# A nanobody against the helical face of a Bacillus DUF7018 protein

The target is a DUF7018 domain-containing protein from Bacillus, and the sequence here may be just one domain of it.

Target: MNAKKLVIFVLPIMLLGGCGTDSTDKVEKKLGSKIESKEEKTVNSTRKLKVEEYAPALIEPMTDATKIFTDIENLLKTDKPYEEFKADHQVMVTSLNKDFKKIKEINPPNEFVEEQKQMVKVMETYEEACRLQTEAFSEKNKEKMELSKQKMYEAGKLSKEITTRIGDRLGEMERQGKG

The site is mostly helical, lying between target residues 64 and 99, and mixes hydrophobic side chains with aspartates and lysines. The binder is a 126-residue nanobody, numbered sequentially along its chain rather than by an antibody scheme.

Starting design: QVQLVESGGGSVQAGGSLRLSCAASGNIFSIRVMGWFRQAPGKEREGVAALAPGYDITYYADSVKGRFTVSLDNAKNTVYLQMNSLKPEDTALYYCAARNSYMFFGSSPNSGNAYWGQGTQVTVSA

Predicted complex (target, then binder):
């Protein structure tokens, strides 16, 4: 990995420490998601999440984004000229931005308003990093590539800190909140 | 693992329309991008159109943009290529393809990370 600075701390699922987790889903027959009209396009910022809904709402788009970052990381390891993968890279960045938007649009429970504000900043940093990466490829600009890597590292570090805190707070709430 | 079954090819006069279908089965949850390549005699296989179902994104080669539409019927796990305003230069063997990564157009057809249909012939006469 060119790449030690590209380690993206988007999320290991276990960072949330008993937040409740999902093992690998064995759903076998979906070509992509079943996504009809009930898709989150009607997800407005008006539905406030319950406490137990917040971590799952973050994990889904973060897991999806991690898969895309993995494909980008693999691109960075090859000597392919950008022209060979430009269209694929553009789709990857567009897809990432949709995952970032899902996260930014979460209406958090009162207990996690501060964490959500910080997560929005993380997503904005990822968005800037993706823009810089695209420019760096197009311009063959090593300085912009290094700045992009720096932004990715910064966002990943903050993301890890925030998700650890969410997990710790959920664990504390469970121990205290019999009711 | 993933099986792709194509249909809908045939012969048509220039200006006509055809719709290709590609039904997917097997471990389809792993598919991230699906779409179409074509190969004319004596030419290299080229990407035509693709979609990323999880993000509702479609993308097209410049030569077909505005004339071709790729779409997905989730209930049938079937991808369609609607081809309108067909030209003789669209004559080719059309292949459905699926990837378990977002590397679709930039991948080699022989990479081994791709799943391919058998191909269906489209012939457009002047």

Nothing here is measured: the structures are modelled, and every effect on binding is a computed judgement of the interface.

## CDR3 and the flanking loops

Step 1 is p.Gly106Ser, at a CDR3 glycine whose backbone hydrogen-bonds to target Asp88. Predicted binding is essentially unchanged. Serine keeps that bond and adds others to Asp88 and the backbone of target Glu84. A small polar side chain seems to fit without benefit, and the starting design remains the running best.

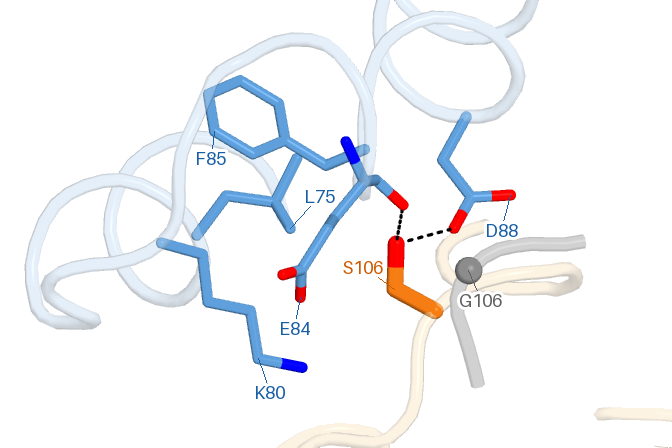
The edit p.Gly106Ser near target Glu84 and Asp88, with the old side chain gray, the new one orange and target residues blue. Here and below, any dashes link polar atoms that lie close in one sampled model; the discussion ignores those that don't recur across predictions.

Step 2 combines p.Asp56Tyr, p.Tyr59Leu and p.Tyr102Phe. In CDR2, Asp56 grazes target Lys98 and Tyr59 rests on Val91. In CDR3, Tyr102 lies against target Ile68 and Met92, with a backbone hydrogen bond to Asp71. The variant comes out far behind in the prediction. The binder shifts, bringing Tyr56 to target Glu40 and Leu59 to Ala87, while Phe102 adds Val91 and Ser95 to the tyrosine's contacts. No single edit can be blamed.

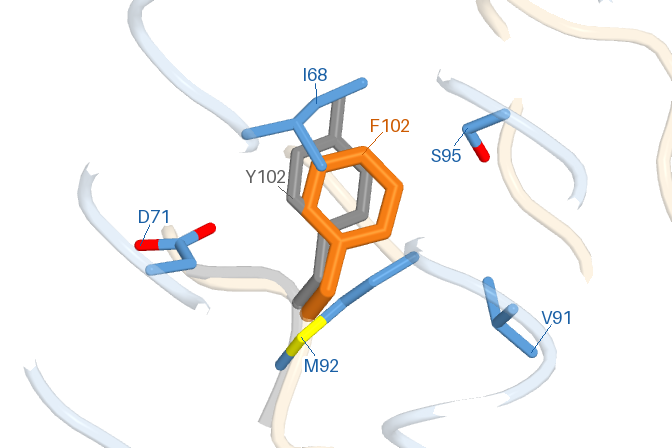
The edit p.Tyr102Phe among target Ile68, Asp71, Val91, Met92 and Ser95.

Step 3 brings p.Ile28His, p.Met103Lys and p.Phe105Tyr. CDR1's Ile28 touches target Leu31, Met103 nestles among Leu75, Phe85, Asp88 and Met92, and the Phe105 backbone bonds to Asp88. Predicted affinity decreases sharply, and the model cannot place the binder reliably. A charge in methionine's largely hydrophobic surroundings is a plausible cause, though not an isolated one.

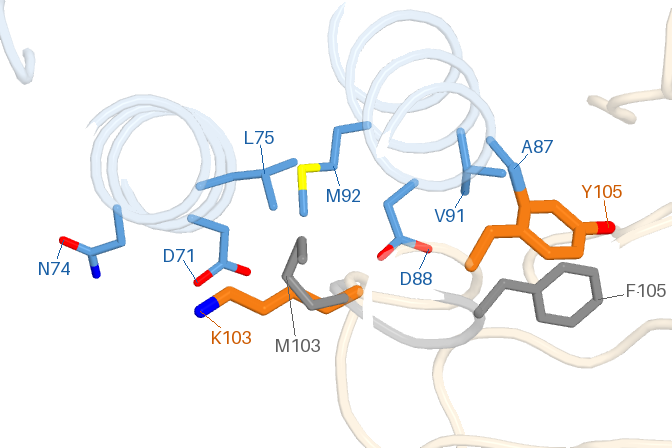
The edits p.Met103Lys and p.Phe105Tyr near target Leu75, Ala87, Asp88 and Met92.

Step 4, p.Tyr102Ile, replaces only the ring that meets target Ile68 and Met92. The design is predicted to bind much worse. No dependable complex emerges, which suggests that hydrophobicity alone is insufficient and that a short, branched side chain cannot fill the ring's space.

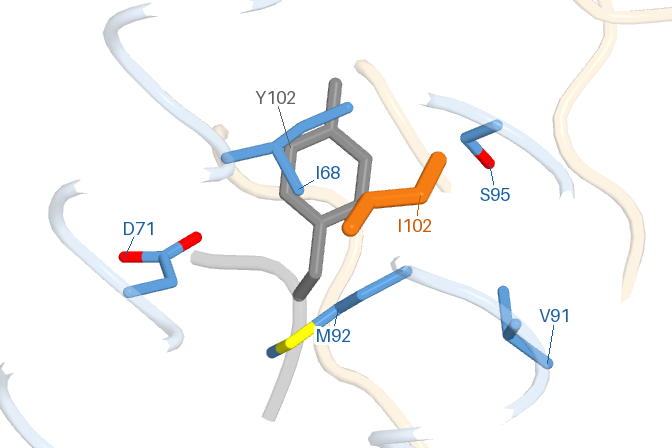
The edit p.Tyr102Ile beside target Ile68 and Met92.

Step 5, p.Tyr102Lys, puts a positive charge at the same contact with target Ile68 and Met92, near Asp71. By the model, this variant is far less likely to bind, and its placement is uncertain. The nearby acid apparently does not compensate for losing a flat, nonpolar surface.

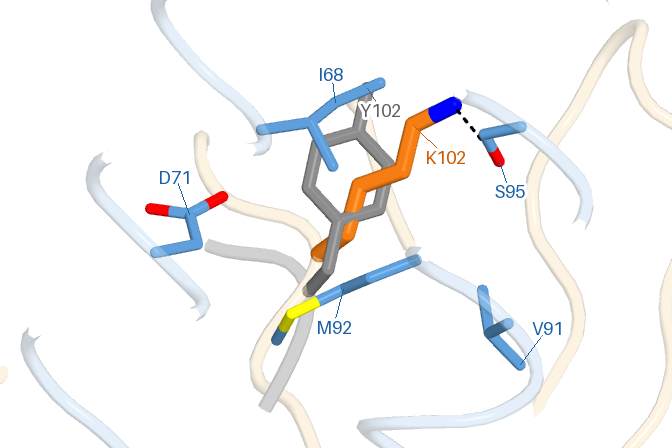
The edit p.Tyr102Lys with target Ile68, Asp71 and Met92.

## CDR1, CDR2 and the CDR3 contacts

Step 6 joins p.Ile28Gln, p.Phe29Gln and p.Gly106His. Ile28 leans on target Leu31, Phe29 brushes Val27 and Glu28, and Gly106 bonds through its backbone to Asp88. Predicted binding is weaker. The binder moves, Gln28 finds no lasting partner, and Gln29 only skims target Lys29. His106 keeps the backbone bond and reaches target Leu75 and Lys80. Either lost CDR1 packing or added bulk at 106 could be responsible.

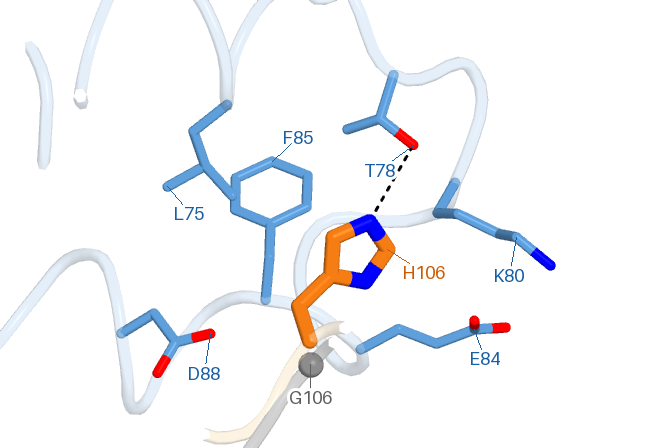
The edit p.Gly106His near target Leu75, Lys80 and Asp88.

Step 7 makes p.Asp56Val, p.Tyr59Leu and p.Tyr102Trp, changing the light touch on target Lys98, the contact with Val91 and the ring against Ile68 and Met92. It falls far behind in the prediction, with no trustworthy binding geometry. Tryptophan may be too large, but step 2 also changed residues 56 and 59 and fared badly.

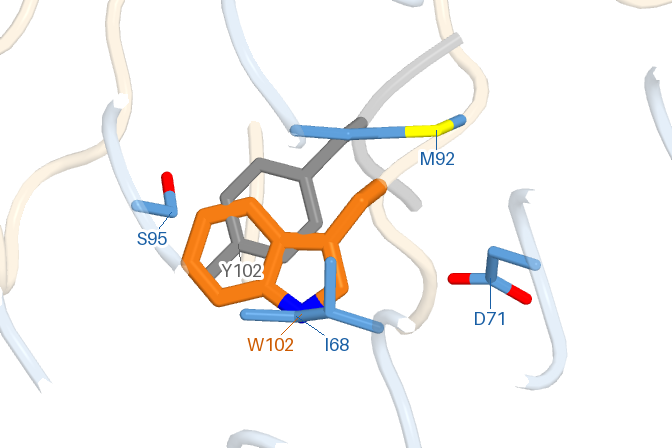
The edit p.Tyr102Trp among target Ile68, Asp71, Met92 and Ser95.

Step 8 is p.Tyr55Arg. This CDR2 tyrosine contacts target Ile68, Ser95, Lys98 and Asp99, hydrogen-bonding to Asp99 and, through its backbone, to Lys98. The variant is predicted to bind far worse. Arginine forms salt bridges with target Asp64 and Asp99 and bonds to the Ser95 backbone, but leaves Ile68. In this setting, the charge pairs seem not to repay the ring's packing.

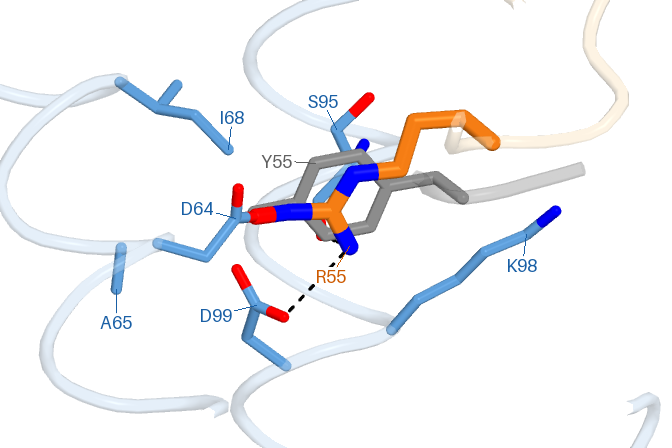
The edit p.Tyr55Arg with target Asp64, Ile68, Ser95, Lys98 and Asp99.

Step 9 groups p.Ile57His, p.Phe104Leu and p.Phe105Tyr. CDR2's Ile57 sits on target Val91, Thr94, Ser95 and Lys98, while both phenylalanines offer backbone hydrogen bonds to Asp88. Predicted affinity drops steeply. The model settles on no clear arrangement, so contacts cannot tell us which edit matters.

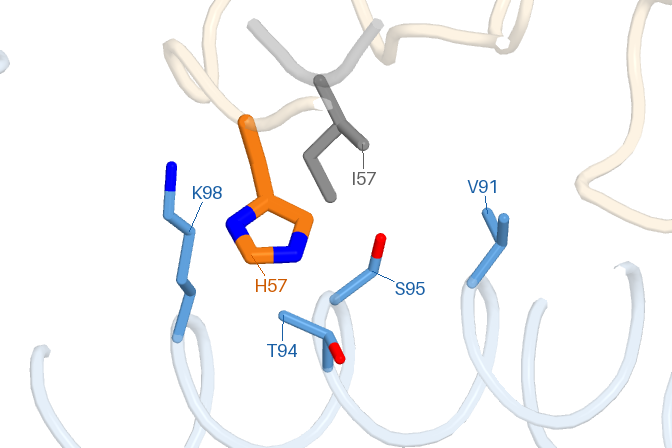
The edit p.Ile57His against target Val91, Thr94, Ser95 and Lys98.

## The rings of CDR3

Step 10 is p.Phe105His alone, at one of the residues whose backbone holds target Asp88. Predicted binding is much weaker, and the complex is poorly defined. Histidine could make the same backbone bond, so the side chain evidently matters. A hydrophobic ring may support the loop in a way that a smaller, polar one cannot.

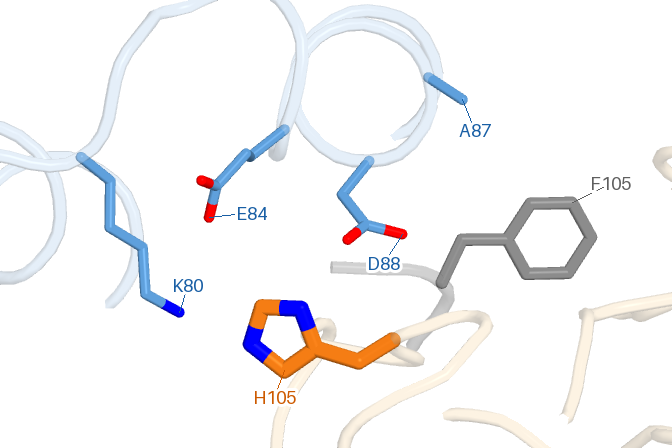
The edit p.Phe105His, laid onto the earlier design's pose, near target Ala87 and Asp88.

Step 11, p.Tyr102Arg, returns to the ring against target Ile68 and Met92. The model makes this design far less likely to bind and gives it no reliable position. As with lysine, a flexible cation seems a poor substitute on this nonpolar patch.

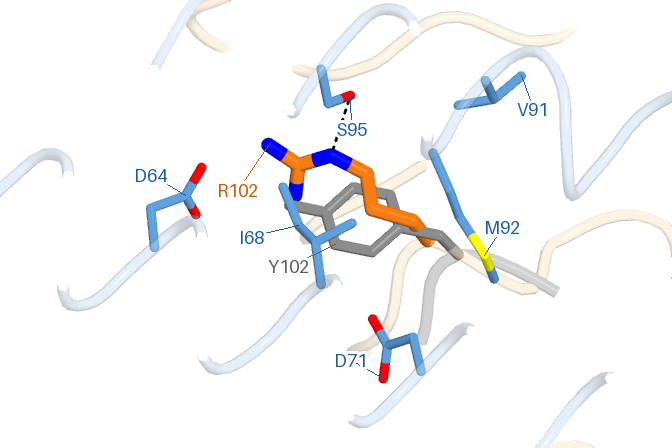
The edit p.Tyr102Arg near target Asp64, Ile68, Asp71 and Met92.

Step 12, p.Tyr102Phe, removes just the hydroxyl from that ring on target Ile68 and Met92. It comes out level in the prediction, leaving the running best in place. Phenylalanine keeps both contacts and the backbone bond to target Asp71, and adds Val91 and Ser95. The ring therefore appears to be what counts, and step 2's loss probably involves the CDR2 edits.

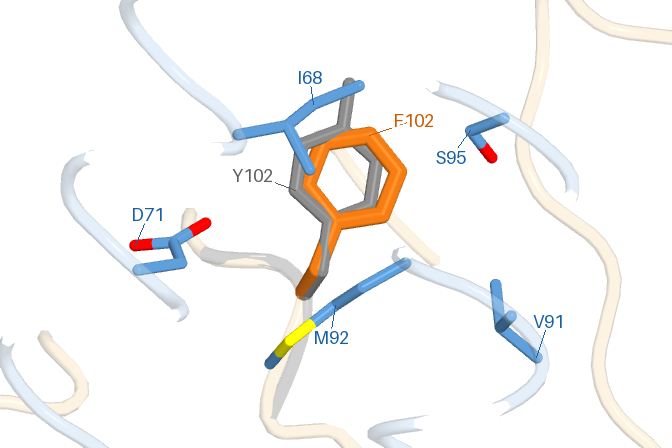
The edit p.Tyr102Phe with target Ile68, Val91, Met92 and Ser95.

## CDR2 and CDR3 along the helix from Ala87 to Asp99

Step 13, p.Ile57Val, trims a carbon from the side chain on target Val91, Thr94, Ser95 and Lys98. Predicted affinity increases, and this becomes the running best. Valine keeps all but Ser95. Elsewhere, Tyr59 leaves target Val91, while Tyr102 gains packing against Asp71 and Phe105 against Ala87 and Asp88. The smaller residue may let CDR3 seat better, though Phe105 gained the same contacts in step 1 without benefit.

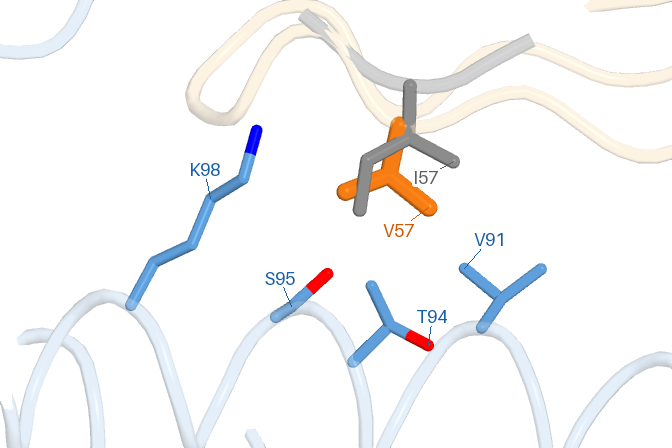
The edit p.Ile57Val beside target Val91, Thr94, Ser95 and Lys98.

Step 14 adds p.Tyr55Lys to the Val57 design, replacing the tyrosine that spans target Ile68, Ser95, Lys98 and Asp99. The result is far behind the running best in the prediction. Lysine pairs with target Asp64 and Asp99 but gives up Ile68, and the binder shifts, taking Met34 and Asn77 off target Leu31. As with arginine, salt bridges seem insufficient when this is the only edit.

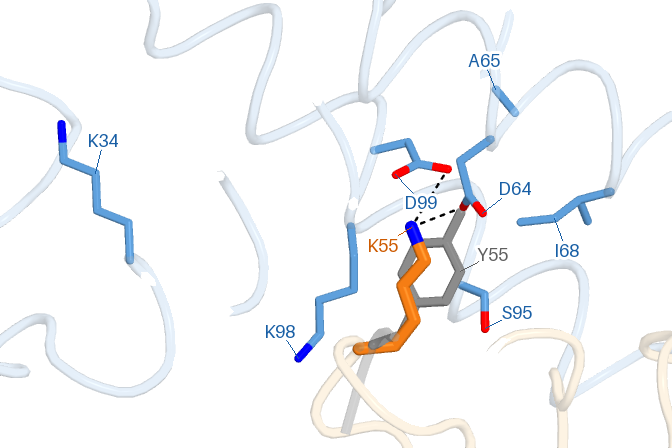
The edit p.Tyr55Lys near target Asp64, Ile68, Lys98 and Asp99.

Step 15 is p.Phe105Leu, where the running best's ring lies on target Ala87 and Asp88. This variant is predicted to bind worse. Leucine retains Ala87 and the backbone bond but no longer lies against Asp88. Its penalty is milder than histidine's was on the starting design, suggesting that both hydrophobicity and breadth help.

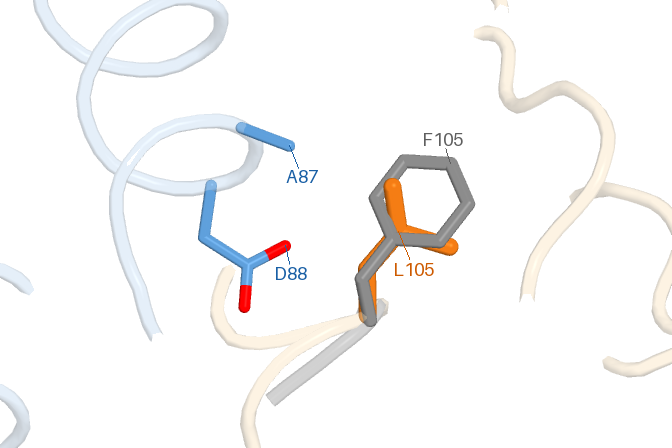
The edit p.Phe105Leu at target Ala87 and Asp88.

Step 16 combines p.Ala52Val, p.Tyr55Lys and p.Met103Ile on the Val57 design. CDR2's Ala52 is only marginally in contact with target Val91 and Ser95, Tyr55 spans Ile68, Ser95, Lys98 and Asp99, and Met103 touches Leu75, Asp88 and Met92. The variant comes out ahead in the prediction and becomes the running best.

The binder shifts. Val52 remains marginal, Lys55 forms salt bridges with target Asp64 and Asp99, and Ile103 rests on Asp71 and Leu75. Tyr102 now hydrogen-bonds to target Asp64, Ser108 bonds to the Asn74 backbone, and Tyr59 takes over Val91 from Val57. Lys55 made the same salt bridges in step 14, so they cannot explain the gain alone. One or both companion edits probably allow a fit that suits lysine.

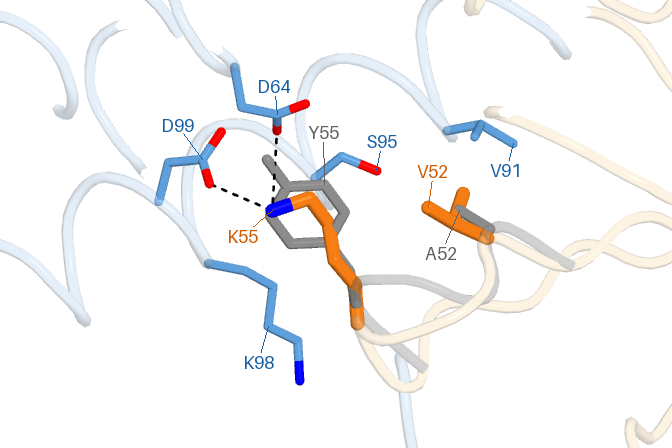
The edits p.Tyr55Lys and p.Ala52Val, with the old binder laid onto the new pose, near target Asp64, Val91, Ser95, Lys98 and Asp99.

## The whole interface

The best design overall carries p.Ala52Val, p.Tyr55Lys, p.Ile57Val and p.Met103Ile. Its predicted binding is far stronger than the starting design's, and its interface is modelled with confidence.

Final design: QVQLVESGGGSVQAGGSLRLSCAASGNIFSIRVMGWFRQAPGKEREGVAALVPGKDVTYYADSVKGRFTVSLDNAKNTVYLQMNSLKPEDTALYYCAARNSYIFFGSSPNSGNAYWGQGTQVTVSA

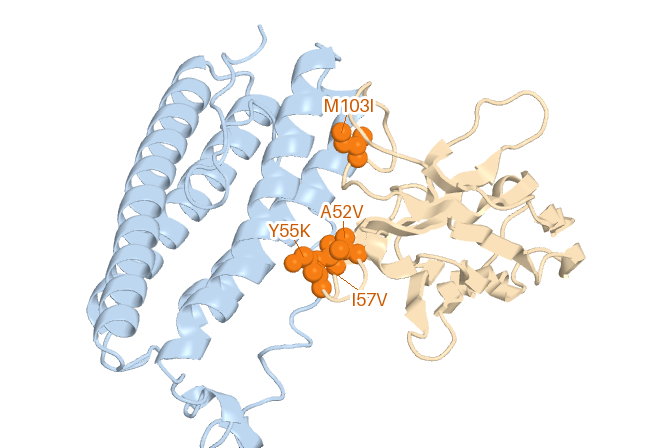
The final complex, with the target pale blue, the binder pale orange and the side chains that differ from the start as orange spheres.

The predictions favor a binder anchored by CDR3 and CDR2. Position 102 wants a tyrosine or phenylalanine ring against target Ile68 and Met92, with its backbone bonded to Asp71. Isoleucine, lysine and arginine are best avoided there. The backbone of binder residues 104 to 106 should hold target Asp88, with phenylalanine at 105 in preference to leucine or histidine, and glycine or serine at 106. Both improved designs keep a hydrophobic residue at 103, against target Leu75.

In CDR2, the predictions prefer valine to isoleucine at 57, beside target Thr94 and Lys98, and the best design retains Tyr59 on Ala87 and Val91. Lysine at 55, bridging target Asp64 and Asp99, is favored only in the company of Val52 and Ile103. Without those edits, avoid trading Tyr55 for a positive charge, however attractive the salt bridges look.